A tyrosine stands out on this target's surface, held on a strand next to another aromatic residue and close to a helix that offers an arginine and an isoleucine. A binder that settles here has to satisfy that greasy, aromatic patch and also deal with the charged residues around it.

The target is a DUF4189 domain-containing protein from Roseovarius. The binder is a 69-residue minibinder that lays two strands, a loop and a helix across the site. Each round below tries one mutation, or a few together, on the running best, which changes only when a variant is predicted to beat it. Structures and outcomes alike come from computation, judged on modelled interfaces; nothing here has been measured in a laboratory.

Target sequence: MRQNFSKPLFFIGIMASLFTTANHAAACQYGQCWNAVAVGPNWAAGYVTDRATAPEAYDRAKRSCGESCDVVEVFDGGCGSLATSREGTAYFGLGSARRIAAKDAMNRCGILNKSCVTRITTCSR
Starting binder sequence: GLELEFRKEGNVTVVRVRDSKGRRYYVRVYRTKRGWLVINMMSSKSPKPSNEVFKEFLNHPEVKRRALA

Co-folded model of the target and the binder:
Amino acid sequence: MRQNFSKPLFFIGIMASLFTTANHAAACQYGQCWNAVAVGPNWAAGYVTDRATAPEAYDRAKRSCGESCDVVEVFDGGCGSLATSREGTAYFGLGSARRIAAKDAMNRCGILNKSCVTRITTCSR
Amino acid sequence: GLELEFRKEGNVTVVRVRDSKGRRYYVRVYRTKRGWLVINMMSSKSPKPSNEVFKEFLNHPEVKRRALA
């Protein structure tokens, strides 16, 4: 029990480690699982799943992608997918399953673009 | 056709869309270095536009001029 403690200085404390563990365990126990996909220059992409809140999902996905990733799609449950084109555009799709979300993204991308690929597809547990 | 309402917020154009059946959608169009991202603000609890509505949106002259240009 002894260490740097929680005097918000992150010096330490002992019970401090309990806080972090508890937060992770409760992230989406009651059916609201927030997910996010972020994208930035050169199609850098990042994602996160199953966060307790939409702002947390937003922030974590953006950090996963990098500081210059300023396009973030946040969604509650299900699956989200990102498709990109050689013409330089990107589209998000959503669905109840990986294949459905990916197909949605590819269909949206294919309306104006000839060469689309899926970059990320991710789902809540 | 579609009824469209545009709002610019920095590098994002937000378009409120109403289709011929009166359904409403929100579309965000971001400008990037090489192109745009089109993001539909759909949650898992909101309907997404049909492929036909989304195609009409992307091909709409006002969308091309004001959001995709």
């Amino acid at each position: 029990m002894r260490q740097n403690f929680s005097k918000p200085l992150f010096f330490i404390g002992i019970m401090a480690s309990l806080f972090t563990t508890a937060n992770h365990a409760a992230a989406c126990q009651y059916g609201q699982c927030w997910n996010a996909v972020a994208v930035g220059p050169n199609w850098a992409a990042g994602y996160v799943t199953d966060r307790a809140t939409a702002p947390e999902a937003y922030d974590r996905a953006k950090r996963s992608c990098g500081e210059s990733c300023d396009v973030v799609e946040v969604f509650d449950g299900g699956c989200g997918s990102l498709a990109t084109s050689r013409e330089g555009t990107a589209y998000f799709g959503l669905g109840s399953a990986r294949r459905i979300a990916a197909k949605d993204a590819m269909n949206r991308c294919g309306i104006l673009n000839k060469s689309c690929v899926t970059r990320i597809t991710t789902c809540s547990r | 056709g579609l009824e469209l309402e545009f709002r610019k917020e920095g590098n994002v154009t937000v378009v409120r869309v109403r289709d011929s059946k009166g359904r409403r959608y929100y579309v965000r169009v971001y400008r990037t270095k090489r192109g745009w991202l089109v993001i539909n603000m759909m949650s898992s609890k909101s309907p997404k536009p049909s492929n036909e509505v989304f195609k009409e949106f992307l091909n709409h002259p006002e969308v091309k001029r004001r959001a995709l240009a």

The tyrosine is the target's Tyr91. In the starting model, the binder's Phe54 and Leu58, both on its first helix, pack against it and against the target's Ile111. The binder's Lys48, in a loop, forms a salt bridge with the target's Asp104, and its Tyr30, on a strand, rests on the target's Val71.

## Round 1: position 42

What happens to affinity for the target when Met42→Tyr is introduced into the binder?

Prediction: affinity holds steady, so the running best stays as it is. Met42 sits in a binder loop and only grazes the target's Glu73, Leu94 and Arg108. Tyr42 packs more fully, against Phe92, Gly93 and Leu94. The contacts don't show why this extra packing brings no expected gain.

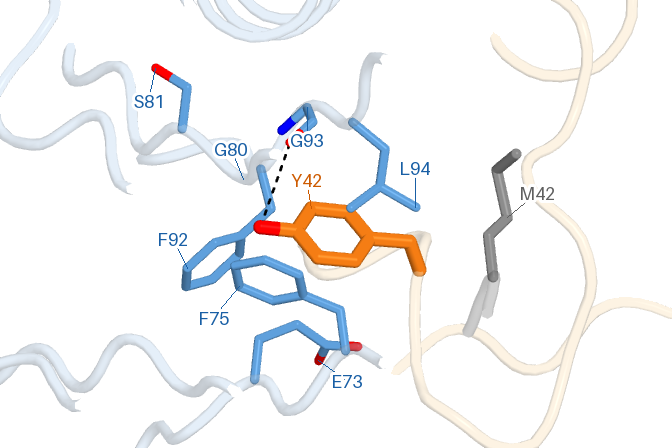
Met42→Tyr in close-up, old side chain gray and new one orange, with target residues including Phe92, Gly93 and Leu94 in blue. In every panel, a dashed line is a polar contact in that particular model; a bond that most other predictions lack is treated as absent in the text.

## Round 2: positions 34, 37 and 48

Is Arg34→Glu + Leu37→His + Lys48→Pro a gain-of-affinity combination?

Prediction: no, it reduces affinity by a large margin, and none of it is kept. Pro48 loses Lys48's salt bridge with the target's Asp104 and its hydrogen bond to the backbone of Leu94. Glu34 packs on Pro41 but lies near Asp70, another negative charge. His37 pairs backbone to backbone with Gly88 and Ala90. The whole pose shifts, and Tyr30 leaves Val71. Unfavorable charge changes are a likely cause, though the three mutations can't be separated.

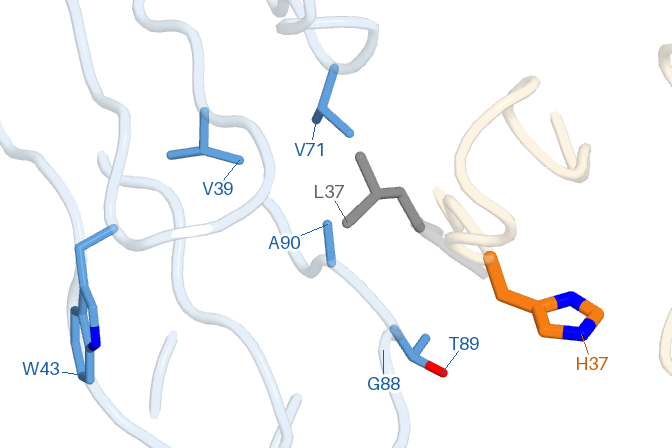
Leu37→His in close-up, with target residues including Trp43, Gly88, Thr89 and Ala90.

## Round 3: position 36

Would one anticipate the Trp36→Gln variant to bind the target less well than the running best?

Prediction: yes, much weaker binding is anticipated, and Trp36 stays. This strand residue barely meets the target's Gly88. Gln36 appears busier: it packs on Val71 and Gly88 and hydrogen-bonds to Gly88's backbone. Nearby, the binder's Thr32 and Arg34 both gain contact with Asp70, while Tyr30 loses Val71. That last loss may matter, but the contacts don't account for so large a drop.

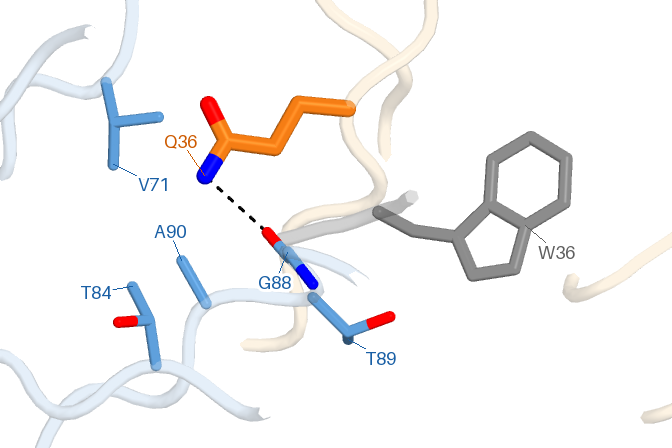
Trp36→Gln in close-up, with the target's Val71, Thr84, Gly88, Thr89 and Ala90.

## Round 4: positions 44, 55 and 59

Does Ser44→Arg + Lys55→Glu + Asn59→Gln help or hurt?

Prediction: it hurts, plainly though not drastically, and the running best is unchanged. In the loop, Ser44 skims the target's Asp76, and Arg44 finds no lasting partner. On the helix, Glu55 still packs on Ile111 as Lys55 did, and Gln59 keeps only a light touch on Leu112. So little changes at the interface that the contacts leave the loss unexplained.

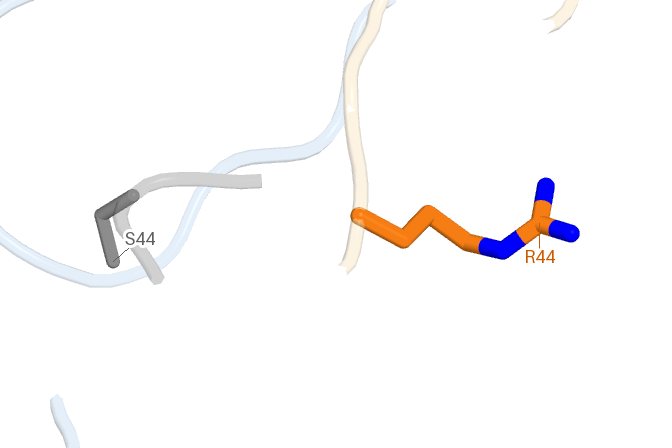
Ser44→Arg in close-up, with the old binder laid onto the new pose and no target residue close enough to be drawn.

## Round 5: positions 30, 58 and 68

Would the Tyr30→Leu + Leu58→Phe + Leu68→Glu variant hurt the binder's grip on the target?

Prediction: yes, it would weaken binding severely, so all three are dropped. Tyr30 packs on Val71, Leu58 on Tyr91, Ile111 and Leu112, and Leu68, on the second helix, brushes Leu112. The model can't place the variant reliably, so its new contacts can't be read. A negative charge beside greasy Leu112 is one plausible cost, but the blame can't be divided.

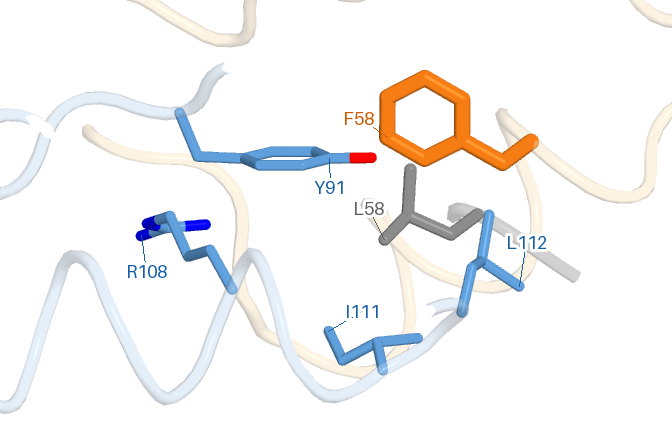
Leu58→Phe in close-up, with the target's Tyr91, Arg108, Ile111 and Leu112.

## Round 6: position 58

What happens to affinity for the target when Leu58→Tyr is introduced on its own?

Prediction: affinity falls sharply, and Leu58 is retained. Leu58 packs on the target's Tyr91, Ile111 and Leu112, whereas Tyr58 packs on Leu112 alone. The pose moves as well, and Tyr30 loses its place on Val71. The likely reason is that a larger side chain with a polar hydroxyl suits this greasy patch less well than leucine.

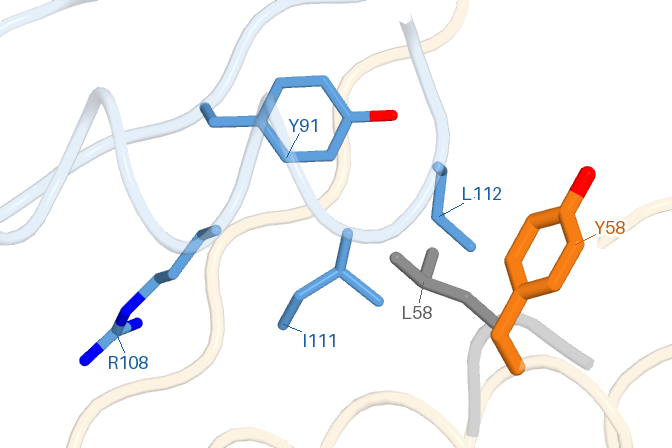
Leu58→Tyr in close-up, with the target's Tyr91, Arg108, Ile111 and Leu112.

## Round 7: position 30

Is Tyr30→Phe a gain-of-affinity substitution?

Prediction: no, it reduces affinity, by a clear but not extreme amount, and Tyr30 remains. Phe30 still packs on the target's Val71, and the binder's Lys48 now packs on Arg108 too. The mutation removes only a hydroxyl, which suggests that this polar group is useful here, even though the starting model shows no hydrogen bond from it.

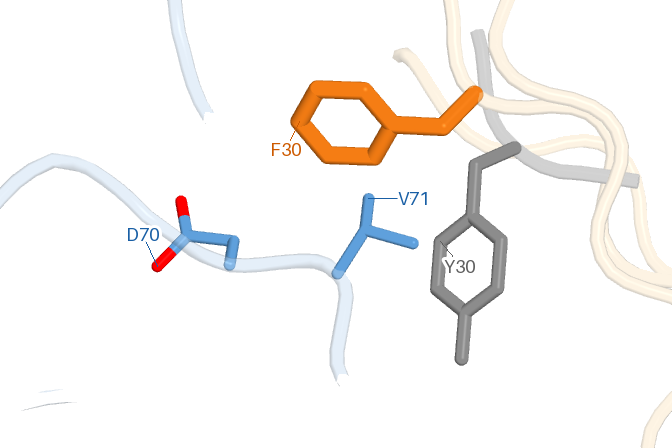
Tyr30→Phe in close-up, with the target's Asp70 and Val71.

## Round 8: position 68

Would one anticipate the Leu68→Arg variant to bind the target less well than the running best?

Prediction: yes, weaker binding is anticipated, and Leu68 stays. Leu68 makes only slight contact with the target's Leu112, and Arg68 makes no stable contact at all. Elsewhere, Tyr30 gains a hydrogen bond to the backbone of Val72, which evidently doesn't compensate in the prediction. A charged side chain is probably a poorer neighbor for Leu112 than a greasy one.

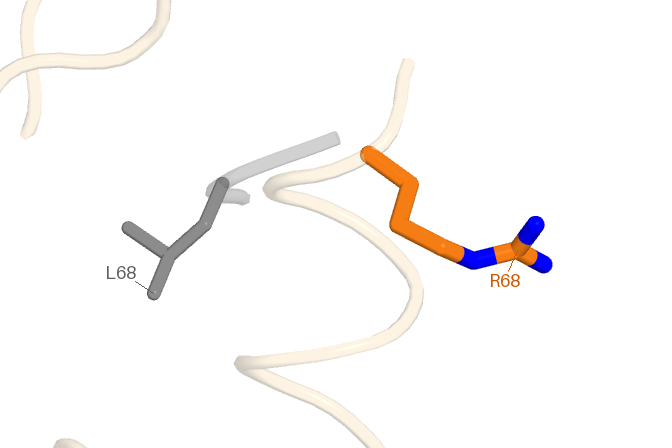
Leu68→Arg in close-up, with the old binder laid onto the new pose and no target residue close enough to be drawn.

## Round 9: positions 30, 39 and 55

Does Tyr30→Phe + Ile39→Arg + Lys55→Tyr help or hurt?

Prediction: it hurts badly, and the running best carries on unaltered. Before the change, Tyr30 packs on Val71, the strand residue Ile39 lightly touches Phe92, and Lys55 packs on Ile111. The new arrangement isn't modelled with enough confidence to interpret. Tyr30→Phe is already unfavorable alone, but how the other two contribute remains open.

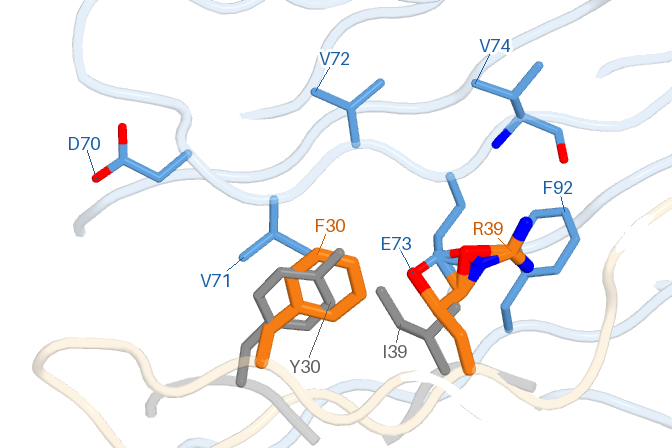
Ile39→Arg and Tyr30→Phe in close-up, with target residues including Asp70, Val71, Glu73 and Phe92.

## Round 10: positions 36, 51 and 53

Would the Trp36→Arg + Asn51→Leu + Val53→Ile variant hurt the binder's grip on the target?

Prediction: no, it would improve it, and all three mutations join the running best. Arg36 forms a salt bridge with the target's Asp70, packs on Val71 and Gly88, and hydrogen-bonds to Gly88's backbone, despite lying near the like-charged Arg119. Leu51, on the helix, packs on Asn107 and Arg108, where Asn51 barely reached. Ile53, like Val53, has no steady contact. Thr32 and Arg34 also engage Asp70, while Tyr30 leaves Val71. The added charge pairing and packing probably help, but the gain belongs to the set.

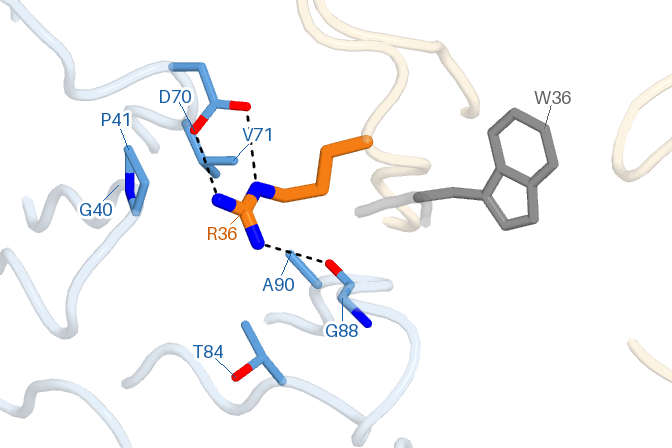
Trp36→Arg in close-up, with target residues including Asp70, Val71 and Gly88.

## Round 11: positions 30, 39 and 55

What happens to affinity for the target when Tyr30→Arg + Ile39→Gln + Lys55→Ile is introduced into the binder?

Prediction: affinity falls steeply, and the round 10 design remains the running best. There, Tyr30 hydrogen-bonds to Glu73 and Ile39 packs on Tyr91. Arg30 instead forms a salt bridge with Asp70, Gln39 hydrogen-bonds to the backbone of Val72, and Ile55 still packs on Ile111. The pose shifts, and Thr32 and Arg34 lose Asp70. Since Arg36 already pairs with Asp70, another arginine may add little there.

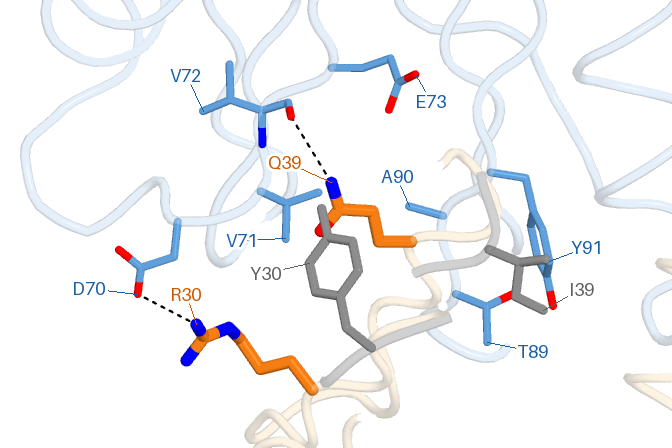
Ile39→Gln and Tyr30→Arg in close-up, with target residues including Asp70, Val72, Glu73 and Tyr91.

## Round 12: positions 54, 58 and 68

Is Phe54→Met + Leu58→Val + Leu68→Asn a gain-of-affinity combination?

Prediction: no, it reduces affinity greatly, and none of the three is adopted. Phe54 packs on the target's Tyr91, Arg108 and Ile111, Leu58 on Ile111 and Leu112, and Leu68 lightly on Leu112. No trustworthy placement emerges for the variant. Trading away an aromatic ring and greasy bulk probably weakens the helix's hold, though the shares are unknown.

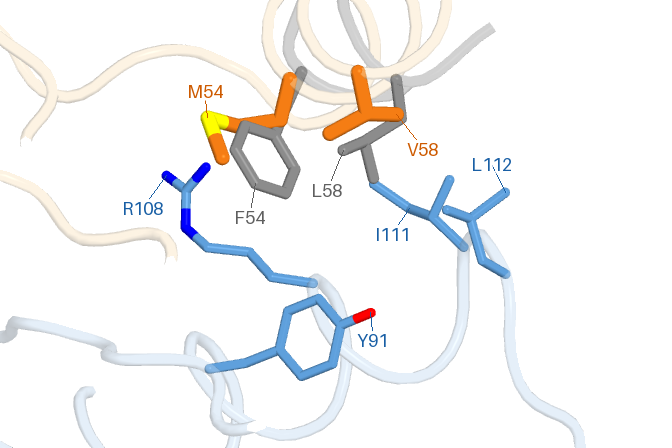
Phe54→Met and Leu58→Val in close-up, with the target's Tyr91, Arg108, Ile111 and Leu112.

## Round 13: positions 28, 37 and 38

Would one anticipate the Arg28→His + Leu37→Thr + Val38→Trp variant to bind the target less well than the running best?

Prediction: yes, far weaker binding is anticipated, and the three strand residues revert. Arg28 has a salt bridge with the target's Glu73, which His28 scarcely touches. Thr37 keeps the backbone pairing with Ala90 but loses Leu37's packing on Thr89. Trp38 spreads over Val39, Trp43, Val71 and Ala90. Tyr30 returns to Val71, yet Thr32 and Arg34 lose Asp70. Weaker charge pairing is a probable part of the cost.

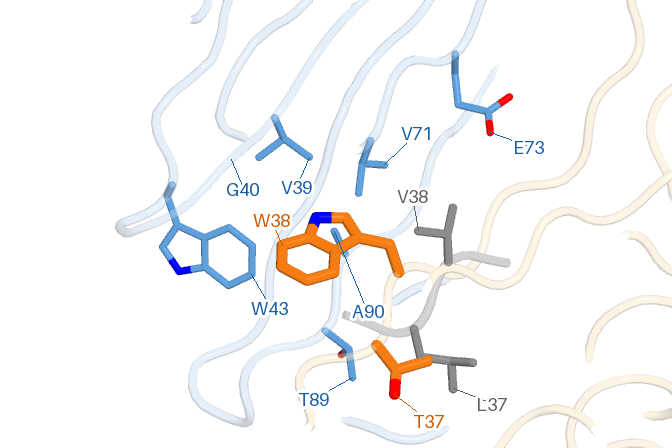
Val38→Trp and Leu37→Thr in close-up, with target residues including Trp43, Val71, Thr89 and Ala90.

## Round 14: positions 44, 48 and 51

Does Ser44→Gly + Lys48→Glu + Leu51→Phe help or hurt?

Prediction: it hurts severely, and the running best holds its place. Lys48 pairs with the target's Asp104, though it also sits near the like-charged Arg108. Glu48 gives up that salt bridge, packing on Gly95 and hydrogen-bonding to the backbone of Ser96. Phe51 packs on Asn107 and Ile111 instead of Asn107 and Arg108, Gly44 touches nothing steadily, and the binder's Met41 loses Arg108. Reversing the charge near Asp104 is a likely contributor, not a proven one.

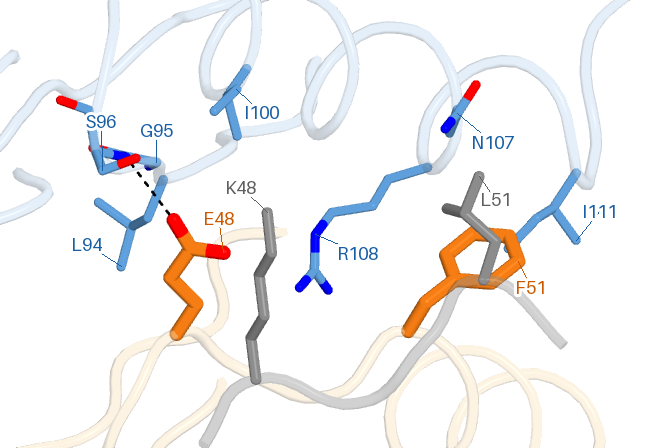
Lys48→Glu and Leu51→Phe in close-up, with target residues including Gly95, Ser96, Asn107 and Ile111.

## Round 15: position 44

Would the Ser44→Pro variant hurt the binder's grip on the target?

Prediction: no, it would improve it, and Pro44 enters the running best. The gain is clear, yet the contacts don't explain it: Ser44 only skims the target's Asp76, and Pro44 has no steady contact. Proline restricts the backbone, so a stiffer loop is one possibility.

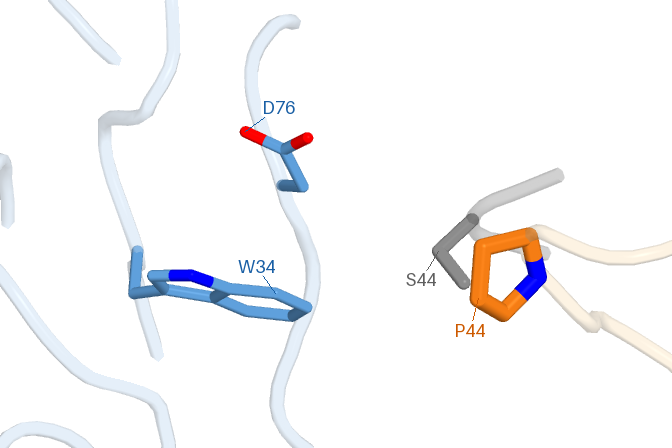
Ser44→Pro in close-up, with the target's Trp34 and Asp76.

## Round 16: positions 28, 51 and 54

What happens to affinity for the target when Arg28→Met + Leu51→Ala + Phe54→Met is introduced into the binder?

Prediction: affinity falls heavily, and nothing is carried forward. Arg28 pairs with Glu73, Leu51 packs on Asn107 and Arg108, and Phe54 covers Tyr91, Arg108 and Ile111. The variant's pose is too uncertain to show what replaces these contacts. The set removes a charge, some bulk and an aromatic ring, any of which could matter.

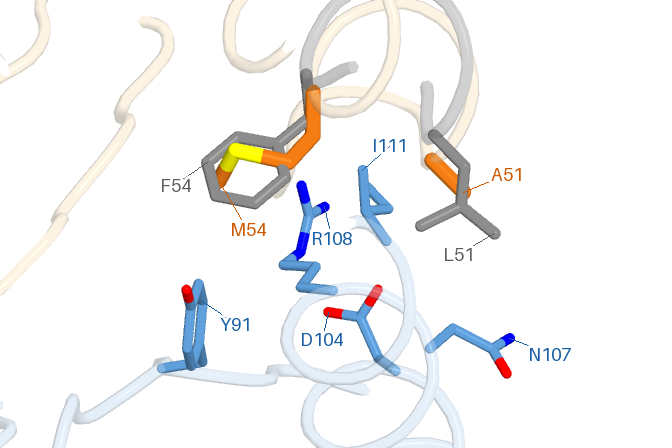
Phe54→Met and Leu51→Ala in close-up, with target residues including Tyr91, Asn107, Arg108 and Ile111.

## Round 17: position 54

Is Phe54→Leu a gain-of-affinity substitution?

Prediction: no, it reduces affinity dramatically, and Phe54 stays. Phe54 packs on the target's Tyr91, Arg108 and Ile111. Leu54 can't be placed with confidence, so its contacts are unknown. Leucine is greasy too, which suggests that the aromatic ring itself, or its size, is what this spot needs.

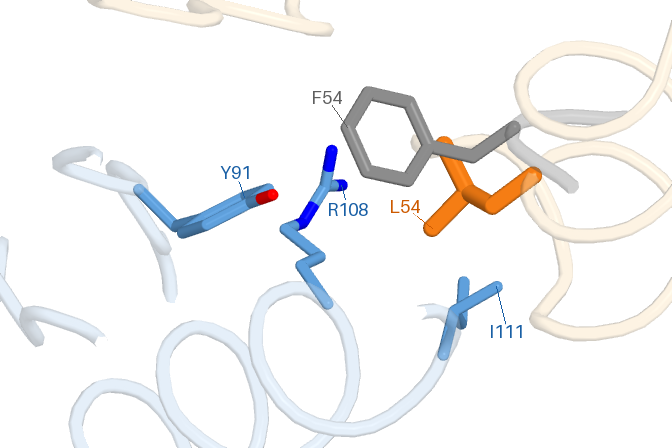
Phe54→Leu in close-up, with the target's Tyr91, Arg108 and Ile111.

## Round 18: position 51

Would one anticipate the Leu51→Asp variant to bind the target less well than the running best?

Prediction: yes, much weaker binding is anticipated, and Leu51 is kept. Asp51 hydrogen-bonds to the target's Asn107 but gives up packing on Arg108 and sits near Asp104, a like charge. Lys48 loses its salt bridge with Asp104, and Ile39 loses Thr89. A negative charge beside Asp104 is the likeliest problem.

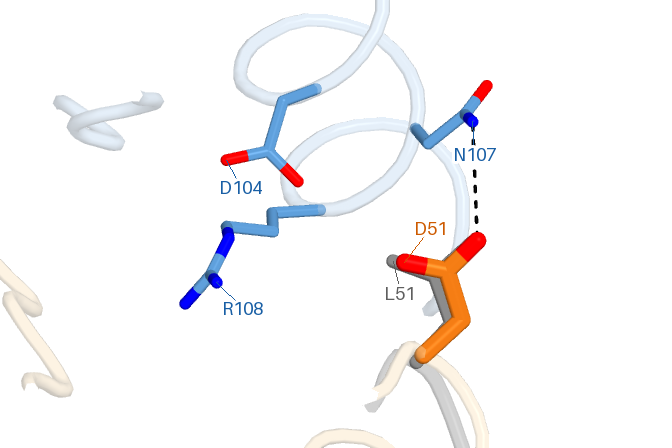
Leu51→Asp in close-up, with the target's Asp104, Asn107 and Arg108.

## The overall best, and what this target wants

The overall best is the round 15 design, which carries Trp36→Arg, Ser44→Pro, Asn51→Leu and Val53→Ile. It is predicted to bind far better than the starting design.

Final binder sequence: GLELEFRKEGNVTVVRVRDSKGRRYYVRVYRTKRGRLVINMMSPKSPKPSLEIFKEFLNHPEVKRRALA

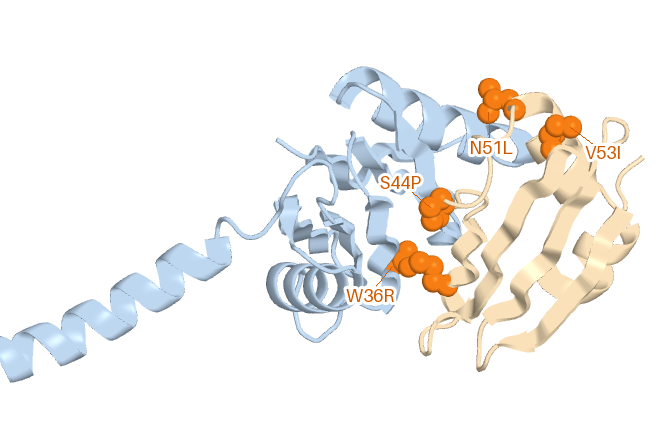
The whole final complex, target pale blue and binder pale orange, with the side chains that differ from the start as orange spheres.

The predictions favor a binder helix that meets Tyr91, Ile111 and Leu112 with greasy side chains of the right shape. Position 54 wants phenylalanine: leucine alone fails badly. Position 58 wants leucine: tyrosine alone fails badly, and phenylalanine and valine appear only in losing sets. Leucine also looks best at 68, where arginine alone costs affinity. At 51, leucine is strongly preferred to aspartate, while its advantage over the original asparagine is seen only within a winning set.

Around that patch, charges should be complementary. Arg28 facing Glu73, Arg36 facing Asp70 and Lys48 facing Asp104 all belong to the final interface, although no single mutation isolates the value of any of these pairs. Glutamine at 36 does poorly alone. Tyrosine at 30 should keep its hydroxyl, which hydrogen-bonds to Glu73 in the final model.

Some positions are more forgiving or less clear. Tyrosine at 42 is neutral in the starting design, and proline at 44 helps without an evident contact. Changes at 34, 37, 38, 39 and 55 occur only in losing sets, so their individual effects remain unknown. What the predictions advise avoiding is negative charge near Asp70 or Asp104, charge beside Leu112, and any trade of Phe54's ring for a merely greasy side chain. New contacts alone are no guarantee: several losing variants gain them too.